# A helical minibinder against a Francisella acetyltransferase

The surface that the binder covered on this Francisella acetyltransferase was made up of strands, loops and a short stretch of helix. It presented a patch of nonpolar side chains, with an acidic turn on one side and several basic residues on the other. The binder was a 92-residue helical protein. All structures and binding outcomes described here came from computation, and none was measured.

Target sequence: MEIRKATPQDFEKMLFIWSECISATCHFLTTSEIKKLEKIFEEKHLVDPEIQYFVQAVDGEVFGFACIKGKDLLFSPVDPRLFGKGLGEKMIEFLFREHGIDTTYVYSSDMHSLAFYTALGFVVEDKIEDIFFDNPYEINKLKLLISPVEAADKIAAKGKTPF

Starting binder sequence: SKKAKLELVKNMFKILFDAFEKAKDDPELMKEFFKLYEGGKEVLLEVKSQFSKDELITALVDGYSESDASSEPALDLFEDFVSFIKEIHKLN

This is the structural model for those sequences.
């Protein structure tokens, strides 16, 4: 699966994947709240020149993406039908190696994402309000305790199976 | 019906991924799996004109999603099928 910088042609699929992922993992959000977040994402974050987007694709078919700002992973949604298939691990391994990601943000009520990132070596550094989507829900600021290269090496070692 | 046929294609993928997950570490079972794999590709060739690329990819994703397969080699198989579906539709 190729991980490459997103282009404008990817934005419609990214919005779809993001919406499906939020609906599947953030049950504390109402439909109205999710639509508000979609507007903020499309109108504010997709046009922010400081934010970089990477897609996971096979021959142009997109199945996930990541959104980064500096060393911060803002979010990394995957098609919910592909949860547990290793896409999240492959994306974050790329981000560790190529971008030195060491910080991420997870809603306190999103137990799926909290479990995923804590298993990778992140710990809760702080609890803050959601400044990205301007809503009253608490988020955890997670910080990586080991180096990004060490974290990437752990993912690579764990994912390897003898032929 | 078209919907019923697509459901059968999805179920074919589920079976393929479940079979692959059992066979991936056993060379003798891999021989039997390759027969299923080649048969699956033949089914896709037979039905390619009846379904869009997007319909076949959806069936693939749903079948993989419903399977017990979660290994890295199984994800490689998924990627191979995505590429194959796109390839056979370029020839239509």
């Amino acid at each position: 699966m190729e991980i490459r910088k997103a282009t404008p042609q990817d934005f419609e699929k990214m919005l779809f994947i993001w919406s499906e992922c939020i609906s599947a993992t953030c049950h504390f959000l109402t439909t109205s709240e999710i639509k508000k977040l979609e507007k903020i994402f499309e109108e504010k974050h997709l046009v922010d020149p400081e934010i970089q987007y990477f897609v996971q694709a096979v021959d142009g078919e997109v199945f996930g993406f990541a959104c980064i700002k500096g060393k911060d992973l803002l979010f990394s949604p995957v098609d919910p039908r592909l949860f547990g298939k290793g896409l999240g691990e492959k994306m974050i391994e790329f981000l560790f190696r190529e971008h030195g990601i060491d910080t991420t943000y997870v809603y306190s009520s999103d137990m799926h994402s909290l479990a995923f990132y804590t298993a990778l070596g992140f710990v809760v550094e702080d609890k803050i309000e959601d400044i990205f989507f301007d809503n009253p829900y608490e988020i955890n600021k997670l910080k990586l305790l080991i180096s990004p290269v060490e974290a990437a090496d752990k993912i690579a070692a764990k994912g390897k199976t003898p032929f | 019906s078209k919907k019923a046929k697509l459901e059968l294609v999805k179920n074919m993928f589920k079976i393929l991924f479940d079979a692959f997950e059992k066979a991936k570490d056993d060379p003798e079972l891999m021989k039997e799996f390759f027969k299923l794999y080649e048969g699956g590709k033949e089914v896709l060739l037979e039905v390619k004109s009846q379904f869009s690329k997007d319909e076949l990819i959806t069936a693939l994703v749903d079948g993989y999603s419903e399977s017990d397969a979660s290994s890295e080699p199984a994800l490689d198989l998924f990627e191979d099928f995505v590429s194959f579906i796109k390839e056979i539709h370029k020839l239509n």

The binder approached with helices 3 and 4 and the loop between them. Its I57, V61, Y64, F78 and V82 covered the patch formed by target V58, F63 and L82. Binder K53 and K86 formed salt bridges with target E61, while binder D62 and E72 paired with target R81 and K90, respectively. In each round, mutations were made in the parent sequence, meaning the best design up to that point, and the variant was compared with it.

Round 1. T58->Q + K86->H gave a poorer predicted binder. In helix 3, Q58 only grazed target R81, as the threonine had. In helix 4, H86 kept the hydrogen bond to the backbone of target D59, but the salt bridge to target E61 became a hydrogen bond. Binder K53 and I57 also lost close contact with target E61 and F63, respectively. Histidine is shorter than lysine and mostly uncharged, so it plausibly suited the acidic turn less well, although it was not tested alone.

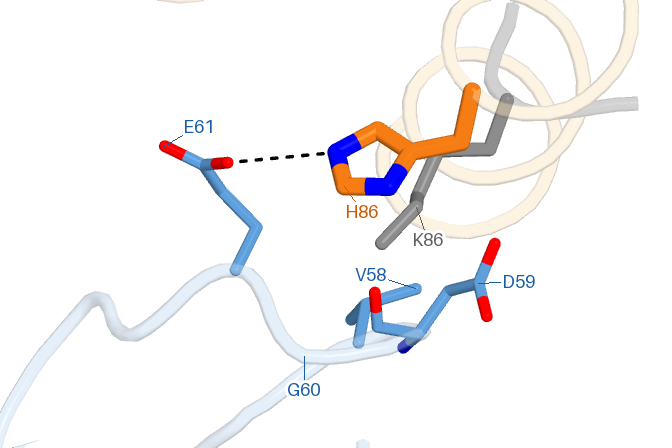
Binder K86->H beside target D59 and E61, with the old side chain in gray, the new one in orange and target residues in blue. The close-ups each come from a single predicted structure, whose polar contacts are dashed; the text goes by what most predictions agree on, which may be fewer bonds.

Round 2. With Y64->E + K86->N, the design became a much poorer predicted binder. It could not be placed reliably on the target. In the parent, Y64 of helix 3 had rested against target L82 and K85, and K86 had paired with target E61. Removing an aromatic ring and a positive charge together probably weakened two separate parts of the interface.

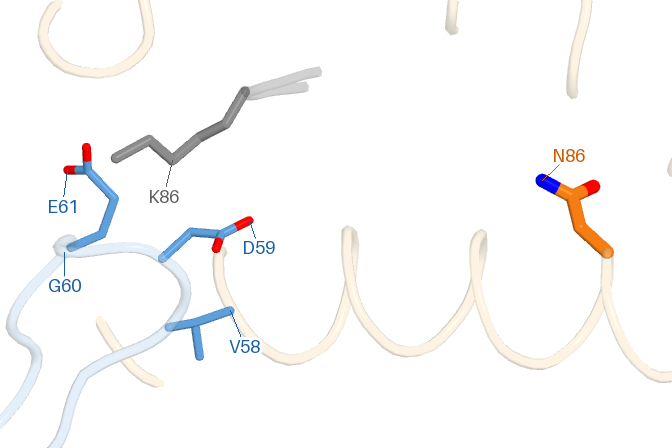
Binder K86->N near target D59 and E61, with the variant superimposed on the parent's pose.

Round 3. S65->E + E72->D + F78->Y produced a poorer predicted binder. Binder S65 had hydrogen-bonded to the backbone of target R81, E72 had paired with target K90, and F78 had lain against target F63 and L82. The variant adopted a different pose, in which none of the new residues held a lasting contact. Which mutation caused the shift was unclear.

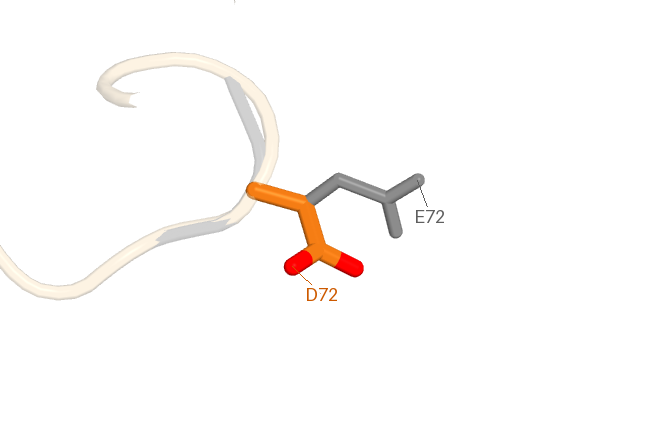
Binder E72->D, with the parent superimposed on the new pose and no target residue near enough to draw.

Round 4. The variant carrying E72->V + V82->L, both in helix 4, was a far poorer predicted binder, and its position on the target was uncertain. Valine could not reproduce the salt bridge from E72 to target K90. Binder V82 had fitted among target V58, E61 and F63, where the larger leucine may have been crowded.

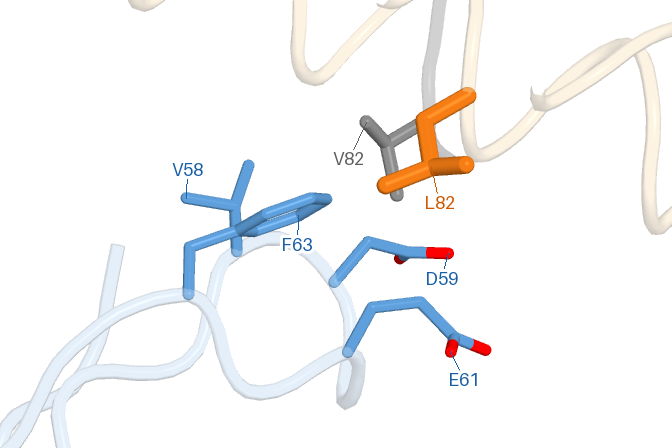
Binder V82->L with target V58, D59, E61 and F63.

Round 5. T58->N + K86->R yielded a better predicted binder, which became the parent sequence. Where T58 had only brushed target R81, the amide of N58 formed a hydrogen bond with it. R86 preserved the lysine's interactions, including the bond to the backbone of target D59 and the salt bridge with target E61. The added hydrogen bond offered a plausible explanation, though this round did not separate the two mutations.

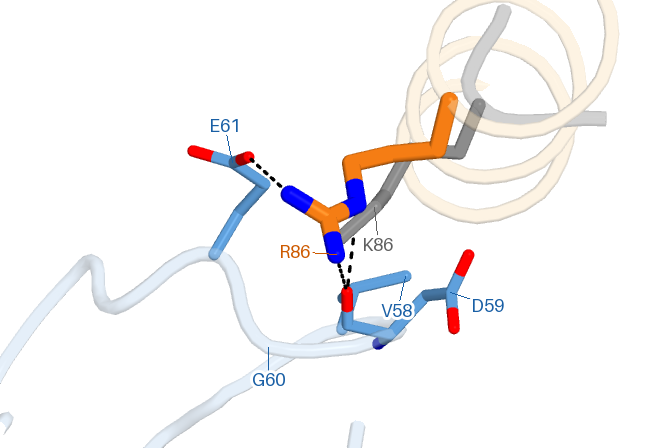
Binder K86->R beside target D59, G60 and E61.

Round 6. F20->L + E79->V made a better predicted binder, and both mutations were carried forward. Position 20, in helix 1, had no persistent target contact with either side chain. In helix 4, V79 stayed against target M1 and V58 but gave up the glutamate's hydrogen bond to the M1 backbone. Binder E72 also fitted less closely against target K90, while keeping its salt bridge. These contacts did not explain the gain.

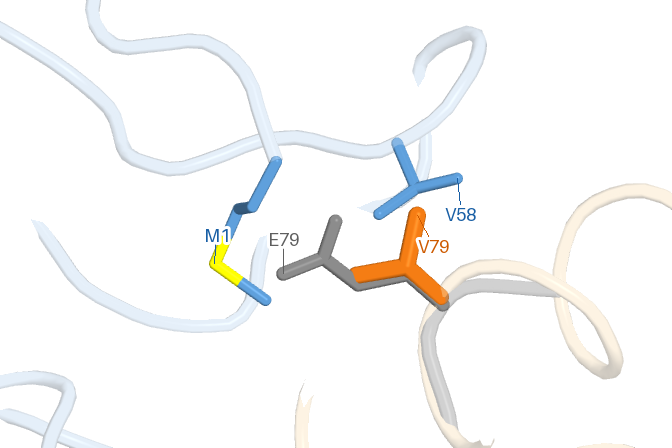
Binder E79->V beside target M1 and V58.

Round 7. After D25->L + V61->W + E72->D, the design was a much poorer predicted binder, with no dependable placement. Binder V61 had nestled against target F63, R81 and L82, a space that may have been too small for tryptophan. Aspartate at 72 shortened the side chain that had reached target K90. Loop residue D25 had made only glancing contact with target P162, which made its replacement a less obvious cause.

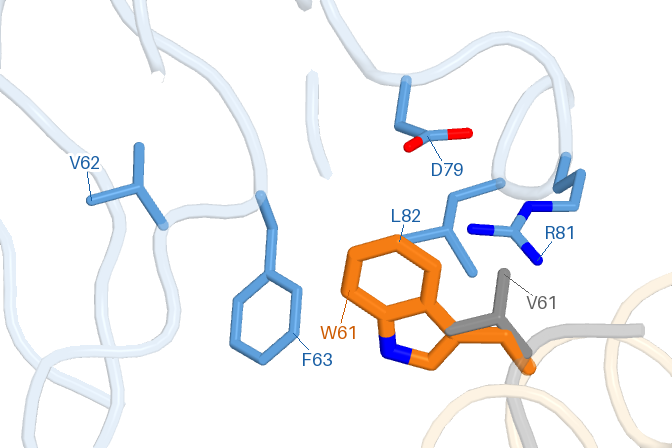
Binder V61->W with target F63, D79, R81 and L82.

Round 8. K24->T + D25->N + I57->Y resulted in a poorer predicted binder. Position 24, in helix 1, held no contact before or after, and position 25 merely exchanged a faint touch on target P162 for one on F163. In helix 3, I57 had lain against target E61 and F63, whereas Y57 retained only E61. Binder K53 and R86 both lost their salt bridges to that glutamate, suggesting that the bulky ring disturbed the neighbouring charge pairs.

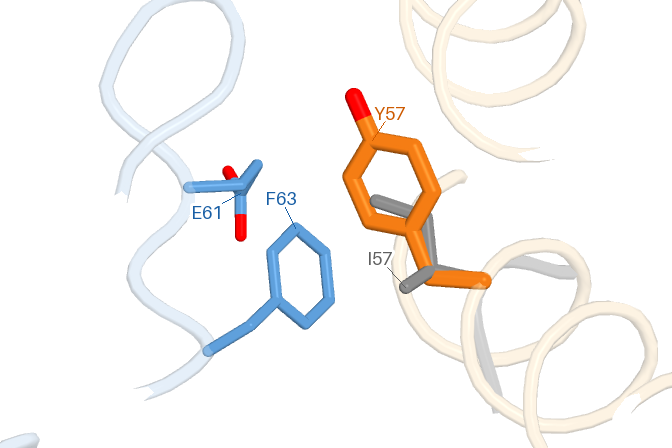
Binder I57->Y beside target E61 and F63.

Round 9. The combination K5->M + V79->E + R86->K was a better predicted binder and took over as the parent sequence. Two of its mutations restored starting residues. E79 regained the hydrogen bond to the backbone of target M1, and K86 engaged target D59 and E61 just as arginine had. Position 5, in helix 1, made no sustained contact in either form. The recovered bond may have helped, but round 6 had improved while losing it, so the source of the gain remained uncertain.

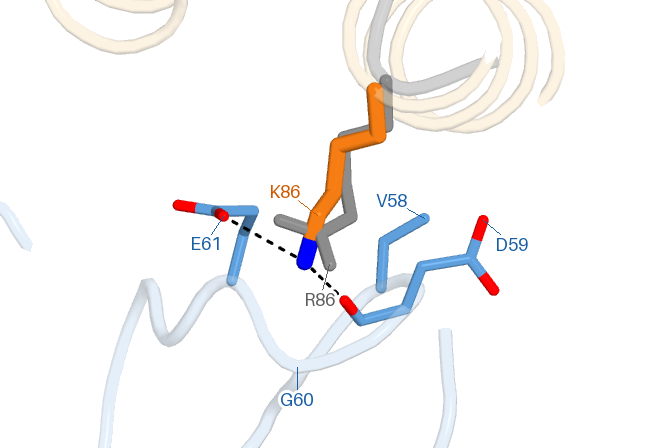
Binder R86->K beside target D59, G60 and E61.

Round 10. K53->R + E79->I left the design about as good a predicted binder as before, and the parent was retained. In helix 3, R53 kept the salt bridge to target E61 without the lysine's close packing. I79 lay against target M1 and V58 but could not hydrogen-bond to the M1 backbone. Together with the earlier valine, this suggested that a nonpolar side chain could serve at position 79.

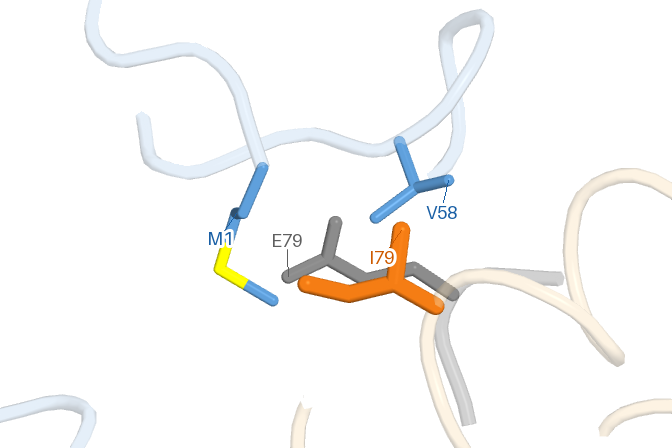
Binder E79->I beside target M1 and V58.

Round 11. With N58->D + S65->D + S83->L, the variant was neither a clearly better nor a clearly poorer predicted binder, and it was not kept. D58 turned the hydrogen bond with target R81 into a salt bridge, while D65 still touched that arginine but no longer bonded to its backbone. L83 traded a hydrogen bond to target D59 for packing against target V58 and D59. Elsewhere, binder K86 gained a salt bridge to target D59, and binder S67 lost its backbone hydrogen bond to target K85. The gains and losses may have cancelled.

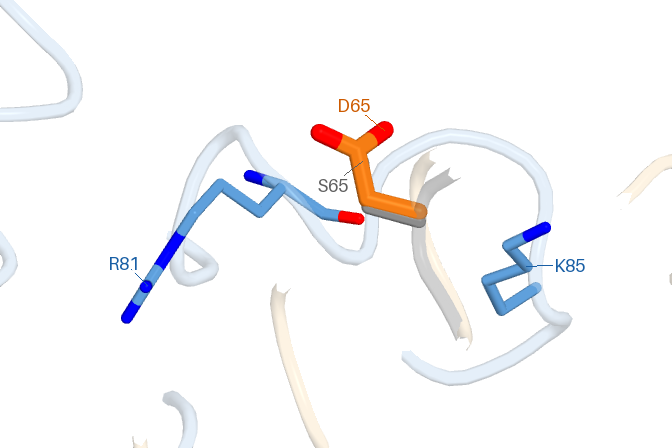
Binder S65->D beside target R81 and K85.

Round 12. Y64->H + S70->M gave a far poorer predicted binder. H64 maintained the backbone hydrogen bond and the contact with target K85 but no longer reached target L82. In the binder's loop, S70 had skimmed target G84, K85 and P162, whereas M70 settled against P162 alone. The smaller, more polar ring at 64 probably covered the nonpolar patch less well, although the methionine may have shared in the loss.

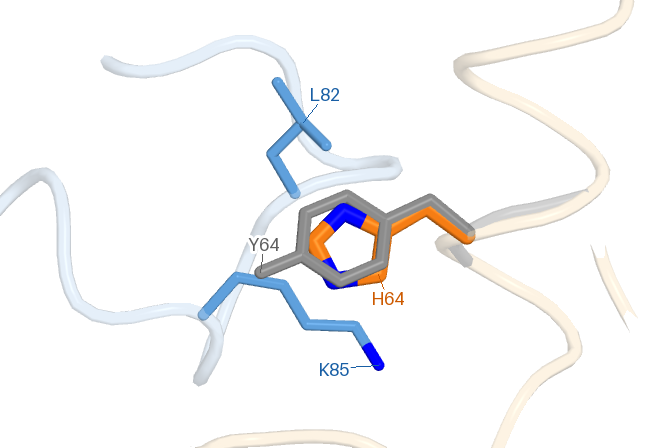
Binder Y64->H beside target L82 and K85.

Round 13. The helix 4 pair F78->Y + S83->V made a poorer predicted binder. In this parent, F78 touched target M1, F63 and L82, and tyrosine kept only the last two. V83 lost the serine's hydrogen bond to target D59 and made only marginal contact with target V58 and D59. Either a hydroxyl in a nonpolar site or a hydrogen bond lost without compensating packing could have accounted for the result.

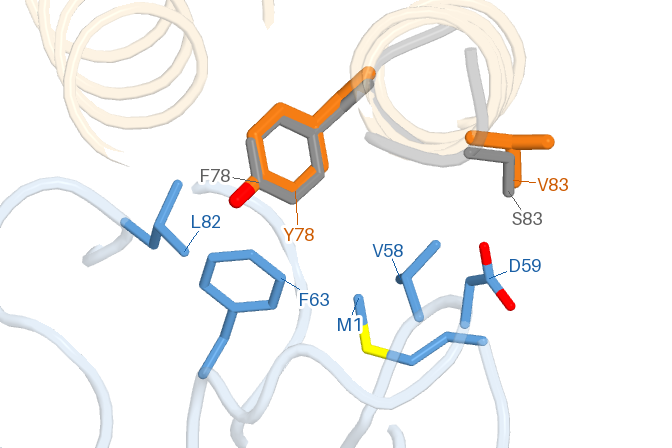
Binder F78->Y + S83->V with target M1, V58, D59, F63 and L82.

Round 14. Introducing F78->V + K86->H led to a much poorer predicted binder. V78 touched only target M1, falling short of target F63 and L82. H86 hydrogen-bonded to target D59 and E61 but formed no salt bridge. Binder K53, I57 and E79 lost packing against target E61, F63 and M1, respectively, although binder S70 gained contact with target K85. The decline was larger than in round 1, which also included H86, hinting that the loss of the aromatic ring added to the cost.

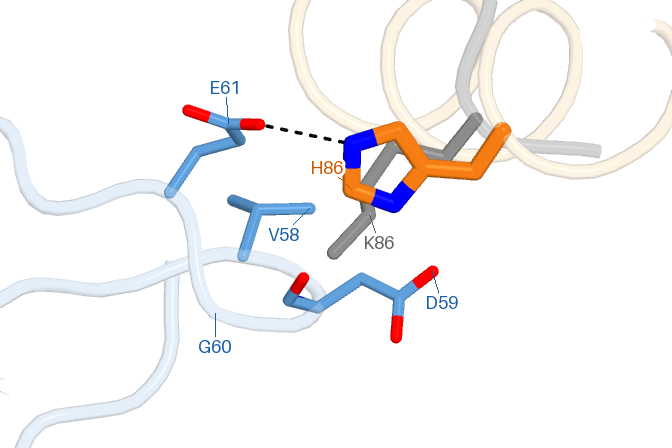
Binder K86->H with target V58, D59, G60 and E61.

Round 15. K53->R + K86->R produced a comparable predicted binder, so the parent sequence stood. Both arginines formed salt bridges with target E61, though R53 lay less snugly against it than lysine had. R86 also kept the hydrogen bond to the backbone of target D59. The acidic turn appeared to accept either kind of long, positively charged side chain.

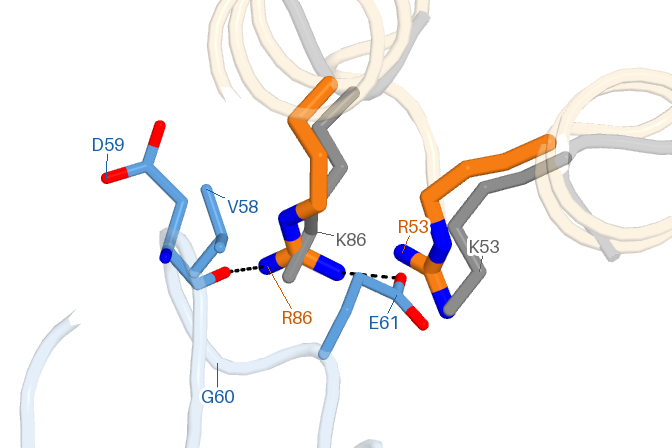
Binder K53->R + K86->R beside target D59, G60 and E61.

Round 16. The D62->F + F78->S variant was a far poorer predicted binder, for which no trustworthy pose emerged. Phenylalanine at 62, in helix 3, removed the charge that had paired with target R81. Serine at 78 removed the ring that had covered target M1, F63 and L82. Each substitution plausibly mismatched its surroundings, and their shares could not be separated.

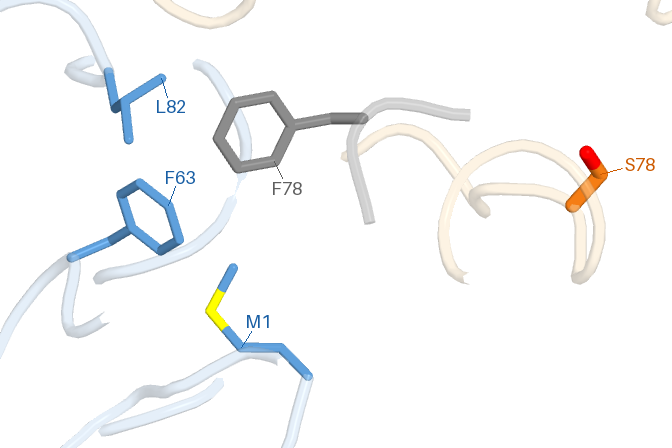
Binder F78->S near target M1, F63 and L82, with the variant superimposed on the parent's pose.

The best design overall was the one from round 9, a far better predicted binder than the start, with a confidently modelled interface. Its net mutations were K5->M + F20->L + T58->N. Only N58 made a steady target contact, so the interface did not explain any contribution from the two helix 1 mutations.

Final binder sequence: SKKAMLELVKNMFKILFDALEKAKDDPELMKEFFKLYEGGKEVLLEVKSQFSKDELINALVDGYSESDASSEPALDLFEDFVSFIKEIHKLN

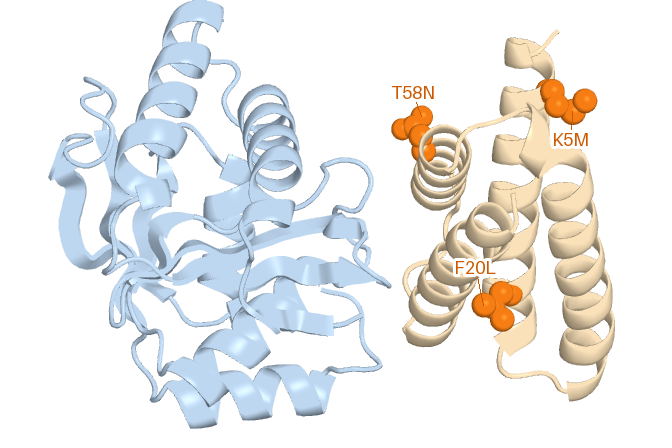
The whole final complex, with the target in pale blue, the binder in pale orange and the side chains that differ from the start as orange spheres.

Because mutations always came in groups, the preferences of single positions remained inferences. Over target V58, F63 and L82, the predictions favored a closely fitted nonpolar face, with aromatic Y64 and F78 beside compact I57, V61 and V82 on the binder. Around that face they favored complementary charges: lysine or arginine at binder 53 and 86 for target E61, aspartate at 62 for target R81, and glutamate at 72 for target K90. Asparagine or aspartate at binder 58 added a link to target R81, and the backbone of binder 64, 67 and 69 held target K85. Binder position 79 was more permissive, accepting glutamate, valine or isoleucine.

The predictions disfavored variants that enlarged binder 57, 61 or 82, replaced the ring at 64 or 78, shortened or removed the acid at 72, or gave up the positive charge at 86. In the models, this target was best matched by a binder that covered its nonpolar patch without crowding it and met the charges on both sides.